Fitting an antibody Fv to a GNAT family acetyltransferase

A tryptophan on a helix marked one side of the binding site on this target, a GNAT family acetyltransferase from Lachnospiraceae. Nearby lay strands and loops that mixed acidic, basic and hydrophobic side chains. All structures and effects on binding described here were computed, not measured, and may be mistaken.

Target sequence: MITDHNLPLNYIKKENLTGSYQGMRFMFTKEEEGLLVYIWPEPYCFEKTEDAKKTAKLFDFSEEGKLAAIDWMNEQYQARKSEWQSAVDY

Starting Fv: VH: EVQLVESGGGLVQPGGSLRLSCAASGFTLNDYQIHWVRQAPGKGLEWVAKISVYEGKTYYADSVKGRFTISADTSKNTAYLQMNSLRAEDTAVYYCSRSDEFNDASGMDYWGQGTLVTVSS VL: DIQMTQSPSSLSASVGDRVTITCRASQDIQIFLAWYQQKPGKAPKLLIYSAKALQSGVPSRFSGSRSGTDFTLTISSLQPEDFATYYCQQSGSLRSVTFGQGTKVEIK

Folding the sequences together gives this model.
Amino acid sequence: MITDHNLPLNYIKKENLTGSYQGMRFMFTKEEEGLLVYIWPEPYCFEKTEDAKKTAKLFDFSEEGKLAAIDWMNEQYQARKSEWQSAVDY
Amino acid sequence: EVQLVESGGGLVQPGGSLRLSCAASGFTLNDYQIHWVRQAPGKGLEWVAKISVYEGKTYYADSVKGRFTISADTSKNTAYLQMNSLRAEDTAVYYCSRSDEFNDASGMDYWGQGTLVTVSS
Amino acid sequence: DIQMTQSPSSLSASVGDRVTITCRASQDIQIFLAWYQQKPGKAPKLLIYSAKALQSGVPSRFSGSRSGTDFTLTISSLQPEDFATYYCQQSGSLRSVTFGQGTKVEIK
């Protein structure tokens, strides 16, 4: 599961933060005082992935919003697990 | 089988109140945000309010803030729009619609047929 | 608030024409743009979400594109049933949703 380890808001304030978890790619970005999080399946980077494959949600730019984003990412991972596992097996 | 049905529209005098209902079927309100969107006669679409039951949050357009209240009753799978201090410019067809709670990019995939609110003397 | 400037406000075209409608957002909204079709007396119908994604059941002659804050709906070959008003809609803000002013498409 994804945890809040190494997801500092001070970094996200200035730079996009990308990562992956077992076939699910993700990106944290700051937008207009909000925390925007994208998820999409491997293997391509954000720019090469079709927009139709991206799921996105906005959260408050705060520690509470970051925790809500992580909960959302973990829920989406479990709910769509076959989608992410198929990408890993690629 | 997804359905949204609005009710509660009618004729009301300026300063009056109305309560609209949006009865949902085929999905649970916990998985979707419910929006109210209005359209004045011969005019475009104007977003009014939304509720996220999952987050427990409500949001309003500036034009209705302080006068309108969106709410939901999950036991009835129904959202409501309480409209107070009505003005002539609130005259419109009021639609309810849904959007995916877990994907803000998904758009409003289902809409009701609308209910007419007329505010006039 | 994020403003959506939609153009043109109306157009007339013949069956088979390529039709292009544009929306400009007042600030970056990423992929948070949807397109709707509305026929007289009916509720809006979702055509495109996430800027470019075609909604299920929508004919493939409809497509969306994005260049920065400029978004385009294209109908590659206009059909008689495409007579309608088209709206763009942004959801790139936590606090609000905004529609464009609409584009009325008239079939010659």

HC and LC denote the antibody's heavy and light chains, each numbered sequentially. At the start, HC CDR-H3 lay along the target strand from T55 to L58 and reached target W72, while the LC loops met target E31, E32, L36, Y38 and A52. Each mutant was made from, and compared with, the best design so far, called the incumbent.

The first mutant was LC Q27R/S93G. Q27, in CDR-L1, had packed against target E32, and S93, in CDR-L3, had only grazed target L58. The pair was predicted to be highly advantageous and became the incumbent. R27 formed salt bridges with target E31 and E32, whereas G93 made no lasting contact. Elsewhere, LC D28 no longer sat near the like charge of target E31, although HC Y54 lost its hydrogen bond to target E75 and HC D104 its salt bridge to target K57. Better charge matching was a plausible cause, but neither replacement was tested alone.

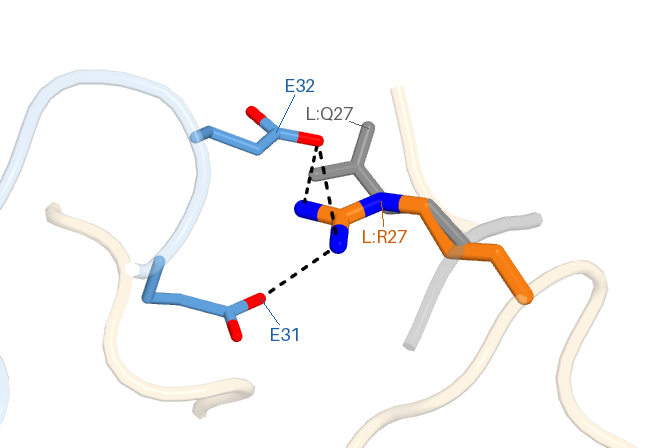
LC Q27R beside target E31 and E32, with the old side chain gray, the new one orange and target residues blue. These views use one predicted model apiece and draw its polar contacts as dashes; some don't hold up in repeat predictions, and the text doesn't count them.

LC A51N altered a CDR-L2 alanine that had scarcely reached target D51. Computed binding went up, and the replacement was kept. N51 hydrogen-bonded to D51, suggesting that the longer side chain supplied a donor where a methyl group had offered the carboxylate nothing.

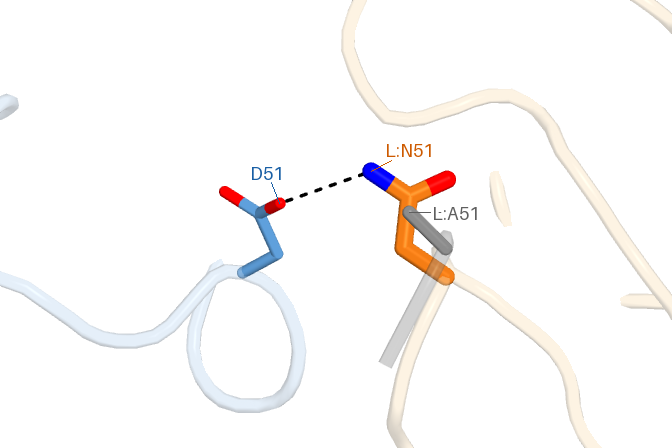
LC A51N with target D51.

In LC Q30L/K52V, the CDR-L1 glutamine had hydrogen-bonded to target E31, and the CDR-L2 lysine had brushed target A52. This mutant was expected to be a stronger binder and became the new incumbent. L30 packed against E31, and V52 against target D51 and A52. Nonpolar packing may have outweighed the lost hydrogen bond, though the two contributions could not be separated.

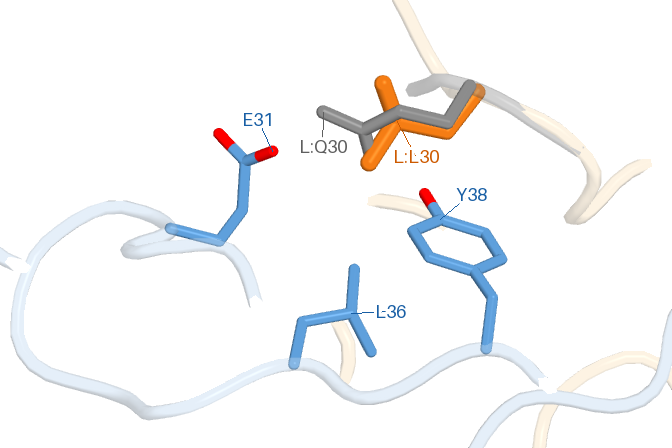
LC Q30L among target E31, L36 and Y38.

HC D104E was combined with LC A53V. D104, in CDR-H3, had paired backbone to backbone with target A56, packed on target K57 and hydrogen-bonded to the backbone of target L58. A53, in CDR-L2, had rested on target A52. Computed binding went down sharply, and the incumbent stayed. E104 kept the backbone pairing but packed on L58 in place of bonding to it. V53 still met A52, but nearby LC S50 lost its hydrogen bond to the backbone of target D51. The larger valine may have displaced CDR-L2, though either replacement could have contributed.

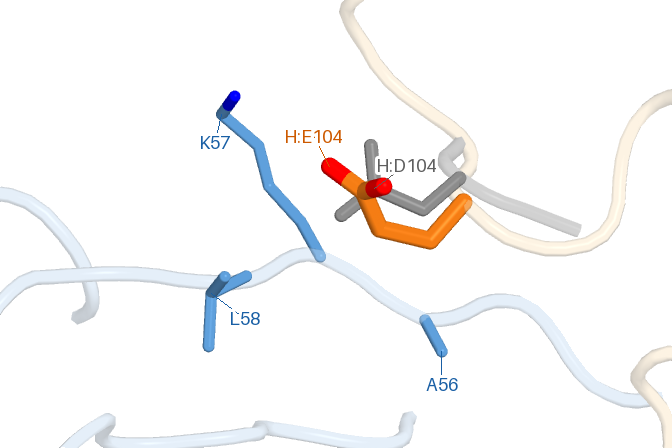
HC D104E along target A56, K57 and L58.

Next came HC F102I with LC S50K. F102, in CDR-H3, had packed on target W72 and hydrogen-bonded to it through its own backbone, while S50 had bonded to the backbone of target D51. The combination was predicted to be severely damaging and was dropped. I102 kept the hydrogen bond without the packing. K50 bonded instead to the backbones of target A52 and K54, and LC V52 lost its packing on D51. A rearranged CDR-L2 was one possible explanation, but the pair did not isolate it.

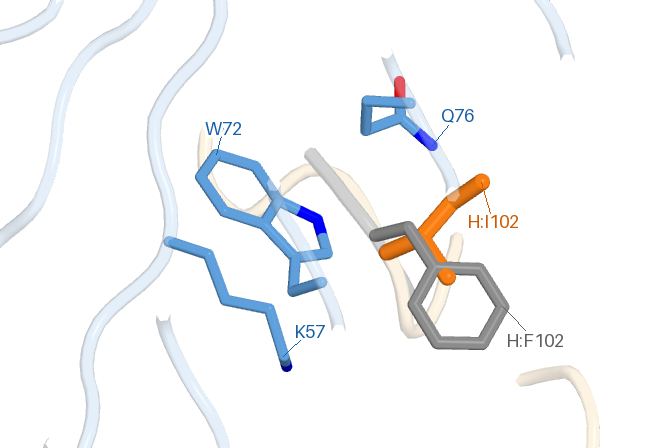
HC F102I near target K57, W72 and Q76.

HC N103V/A105G lay entirely within CDR-H3. N103 had packed on target T55 and hydrogen-bonded to the backbone of target A56, which A105 had touched only lightly. A much weaker binder was expected, so neither replacement was retained. V103 still packed on T55, but valine has no side-chain group for the hydrogen bond, and G105 had no steady contact. The missing bond, the flexibility of glycine, or both may have loosened the loop.

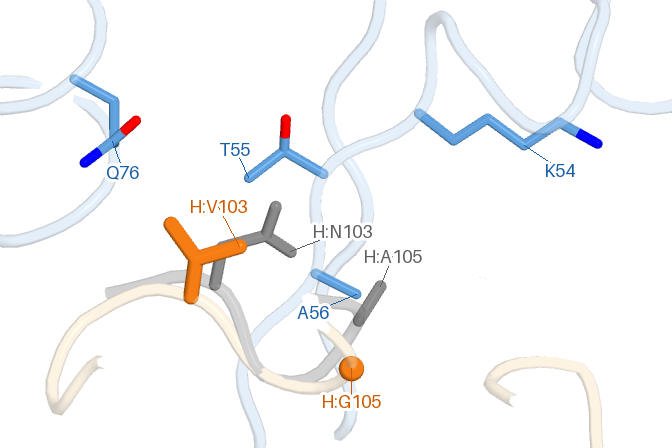
HC N103V/A105G with target K54, T55, A56 and Q76.

LC F32L replaced a CDR-L1 ring that had packed on target L36 and A56. Computed binding went down, leaving the incumbent in place. L32 reached only L36, and the bond from LC S50 to target D51 disappeared. Leucine was probably too small to span this hydrophobic patch.

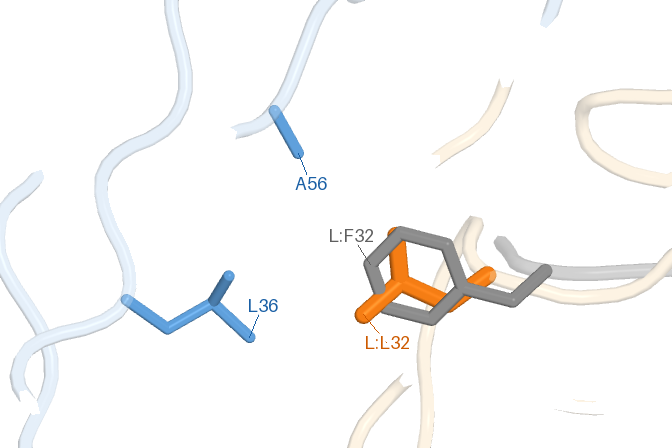
LC F32L with target L36 and A56.

HC F102S with LC N51I changed the ring that lay on target W72 and the amide that bonded to target D51. The mutant was predicted to be damaging and was set aside. S102 retained only its backbone hydrogen bond. I51 hardly met D51, and LC S50 and V52 lost their contacts with that aspartate too. Removing the donor fitted the earlier gain from LC A51N, although this mutant alone could not assign the cause.

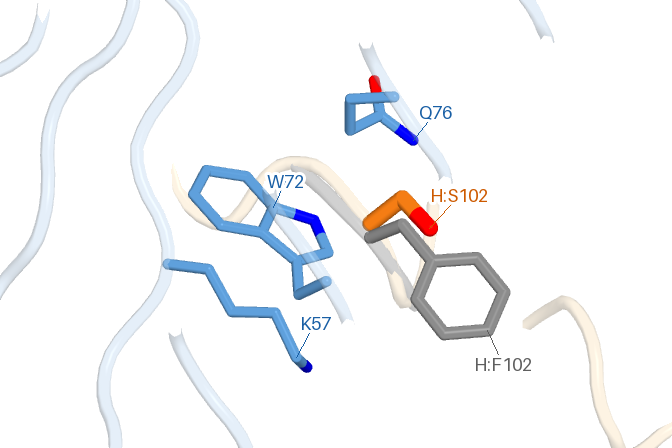
HC F102S near target K57, W72 and Q76.

HC Y54F with LC R95K involved a CDR-H2 tyrosine now only just touching target E75 and a CDR-L3 arginine at the fringe of target L58. The pair was predicted to be tolerated, and the incumbent stood. Neither new side chain held a steady contact, so there had probably been little to lose.

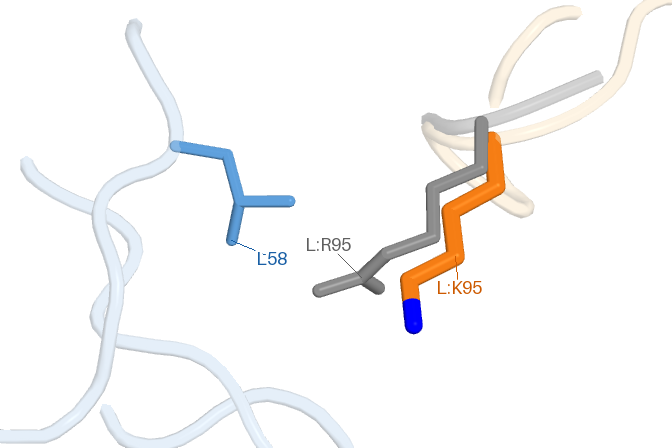
LC R95K with target L58.

HC D104L exchanged the aspartate lying along target A56, K57 and L58 for a nonpolar residue. Computed binding stayed about level, and the aspartate was retained. L104 preserved the backbone pairing with A56 but lost the contacts with K57 and L58, while LC CDR-L3 picked up contacts with target E31 and E32. The carboxylate thus appeared dispensable, perhaps because backbone pairing does not require it.

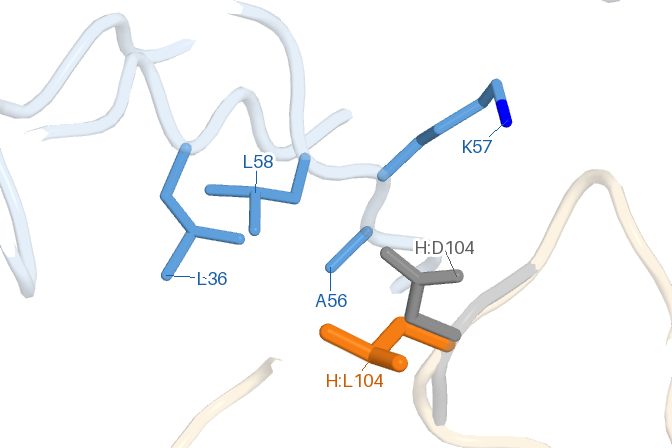
HC D104L with target L36, A56, K57 and L58.

LC S50D changed only the serine that had bonded to the backbone of target D51. It was expected to give a weaker binder and was not adopted. D50 packed on target A52 without making that bond. A carboxylate cannot normally donate a hydrogen bond as a hydroxyl can, and it may also have been repelled by D51.

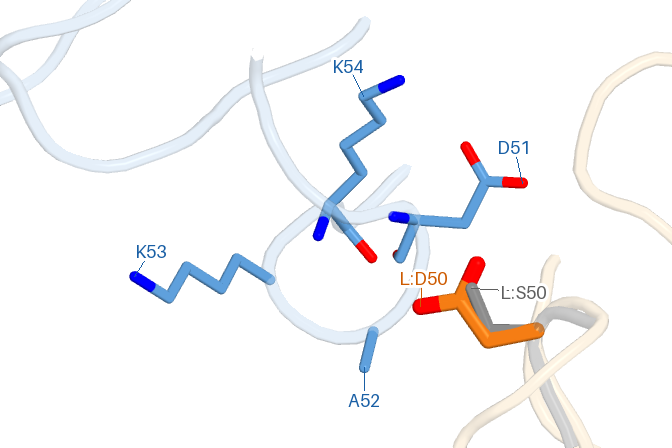
LC S50D beside target D51, A52, K53 and K54.

HC D104W with LC A53I enlarged the aspartate on the target's A56 to L58 strand and the alanine against target A52. Computed binding went down steeply, and both replacements were discarded. W104 kept the backbone pairing and packed on target K57 and L58, and I53 still met A52, but LC S50 again lost its bond to target D51. Crowding at either position could have been responsible.

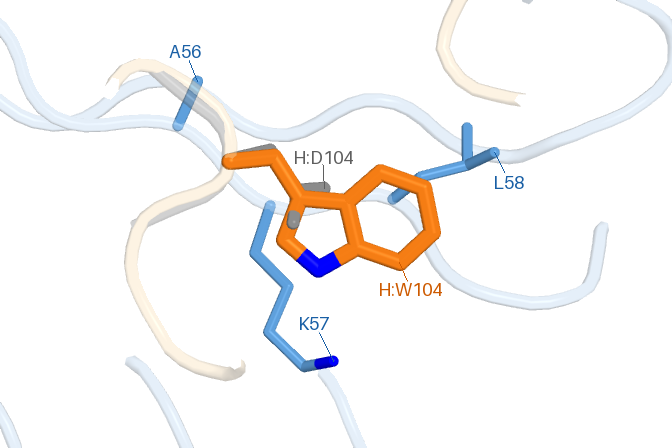
HC D104W along target A56, K57 and L58.

LC A53W/L94W placed tryptophans where the alanine had touched target A52 and a CDR-L3 leucine had packed on target L36 and L58. The prediction was that this would be highly damaging, so the incumbent remained. W53 contacted A52, while W94 left L36 and spread over target E32, E33, G34 and L58. The LC S50 bond was lost once more. Every mutant enlarging LC A53 had fared much worse, suggesting limited room, although each carried another replacement.

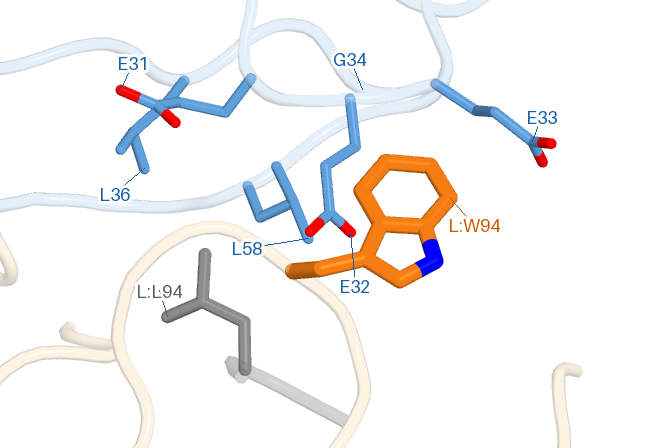
LC L94W with target E31, E32, E33, G34, L36 and L58.

HC F102R with LC L94M replaced the ring on target W72 and the leucine on target L36 and L58. Predicted binding was essentially unchanged, and the mutant was not carried forward. R102 kept both the backbone bond and the packing on W72, as a flat guanidinium group can against an indole. M94 only skimmed L58. Unless the effects cancelled, neither original side chain was essential.

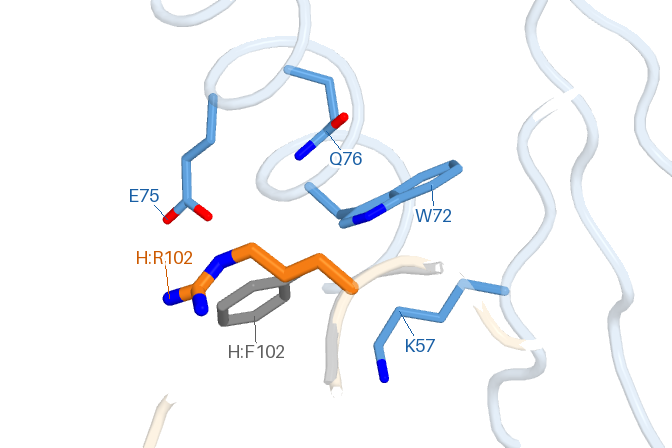
HC F102R with target K57, W72, E75 and Q76.

HC E55D/F102S shortened a CDR-H2 glutamate that had formed a salt bridge with target K57, and removed the ring on target W72. This pair was predicted to be tolerated and did not displace the incumbent. D55 had no steady contact, and S102 kept just its backbone bond. Both lost interactions therefore seemed expendable, which pointed toward LC S50K and LC N51I as the likelier causes of the earlier losses involving HC F102.

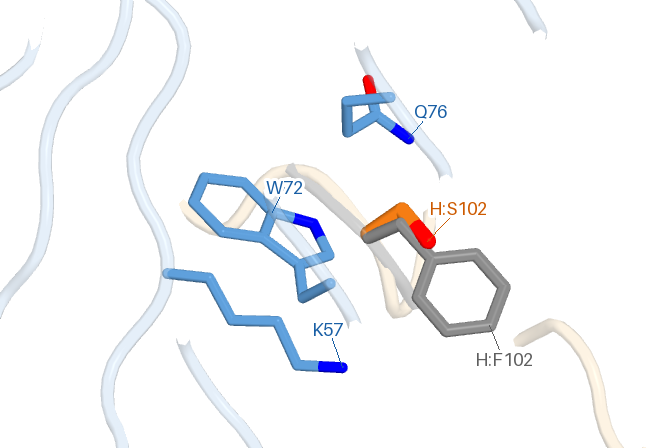
HC F102S shown with target K57, W72 and Q76.

The best design overall carried LC Q27R/Q30L/A51N/K52V/S93G with an unchanged HC. It had a confidently modelled interface and was expected to be a much stronger binder than the starting Fv.

Final Fv: VH: EVQLVESGGGLVQPGGSLRLSCAASGFTLNDYQIHWVRQAPGKGLEWVAKISVYEGKTYYADSVKGRFTISADTSKNTAYLQMNSLRAEDTAVYYCSRSDEFNDASGMDYWGQGTLVTVSS VL: DIQMTQSPSSLSASVGDRVTITCRASRDILIFLAWYQQKPGKAPKLLIYSNVALQSGVPSRFSGSRSGTDFTLTISSLQPEDFATYYCQQSGGLRSVTFGQGTKVEIK

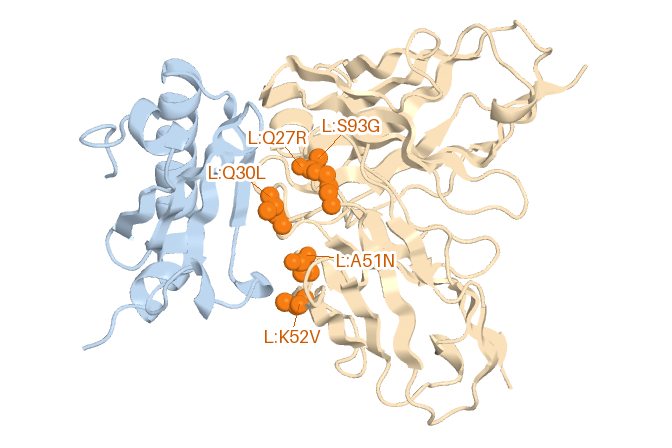
The final complex, with the target pale blue, the binder pale orange and side chains differing from the start as orange spheres.

For this target, the predictions favored neutral hydrogen-bond donors facing D51, supplied by LC S50 and N51, and an aromatic ring at LC 32 spanning target L36 and A56. Evidence from paired replacements also supported a positive charge at LC 27 near target E31 and E32, modest nonpolar side chains at LC 30 and 52, and an asparagine at HC 103 bonding to the target strand. The backbone bonds from HC 102 to target W72 and from HC 104 to target A56 survived every replacement at those positions, and both accepted some very different side chains. The predictions argued against charge at LC 50, shrinking LC F32 and, less certainly, enlarging LC A53. Every mutant with lower computed binding had lost the bond between LC S50 and the backbone of target D51, making it a useful contact to watch.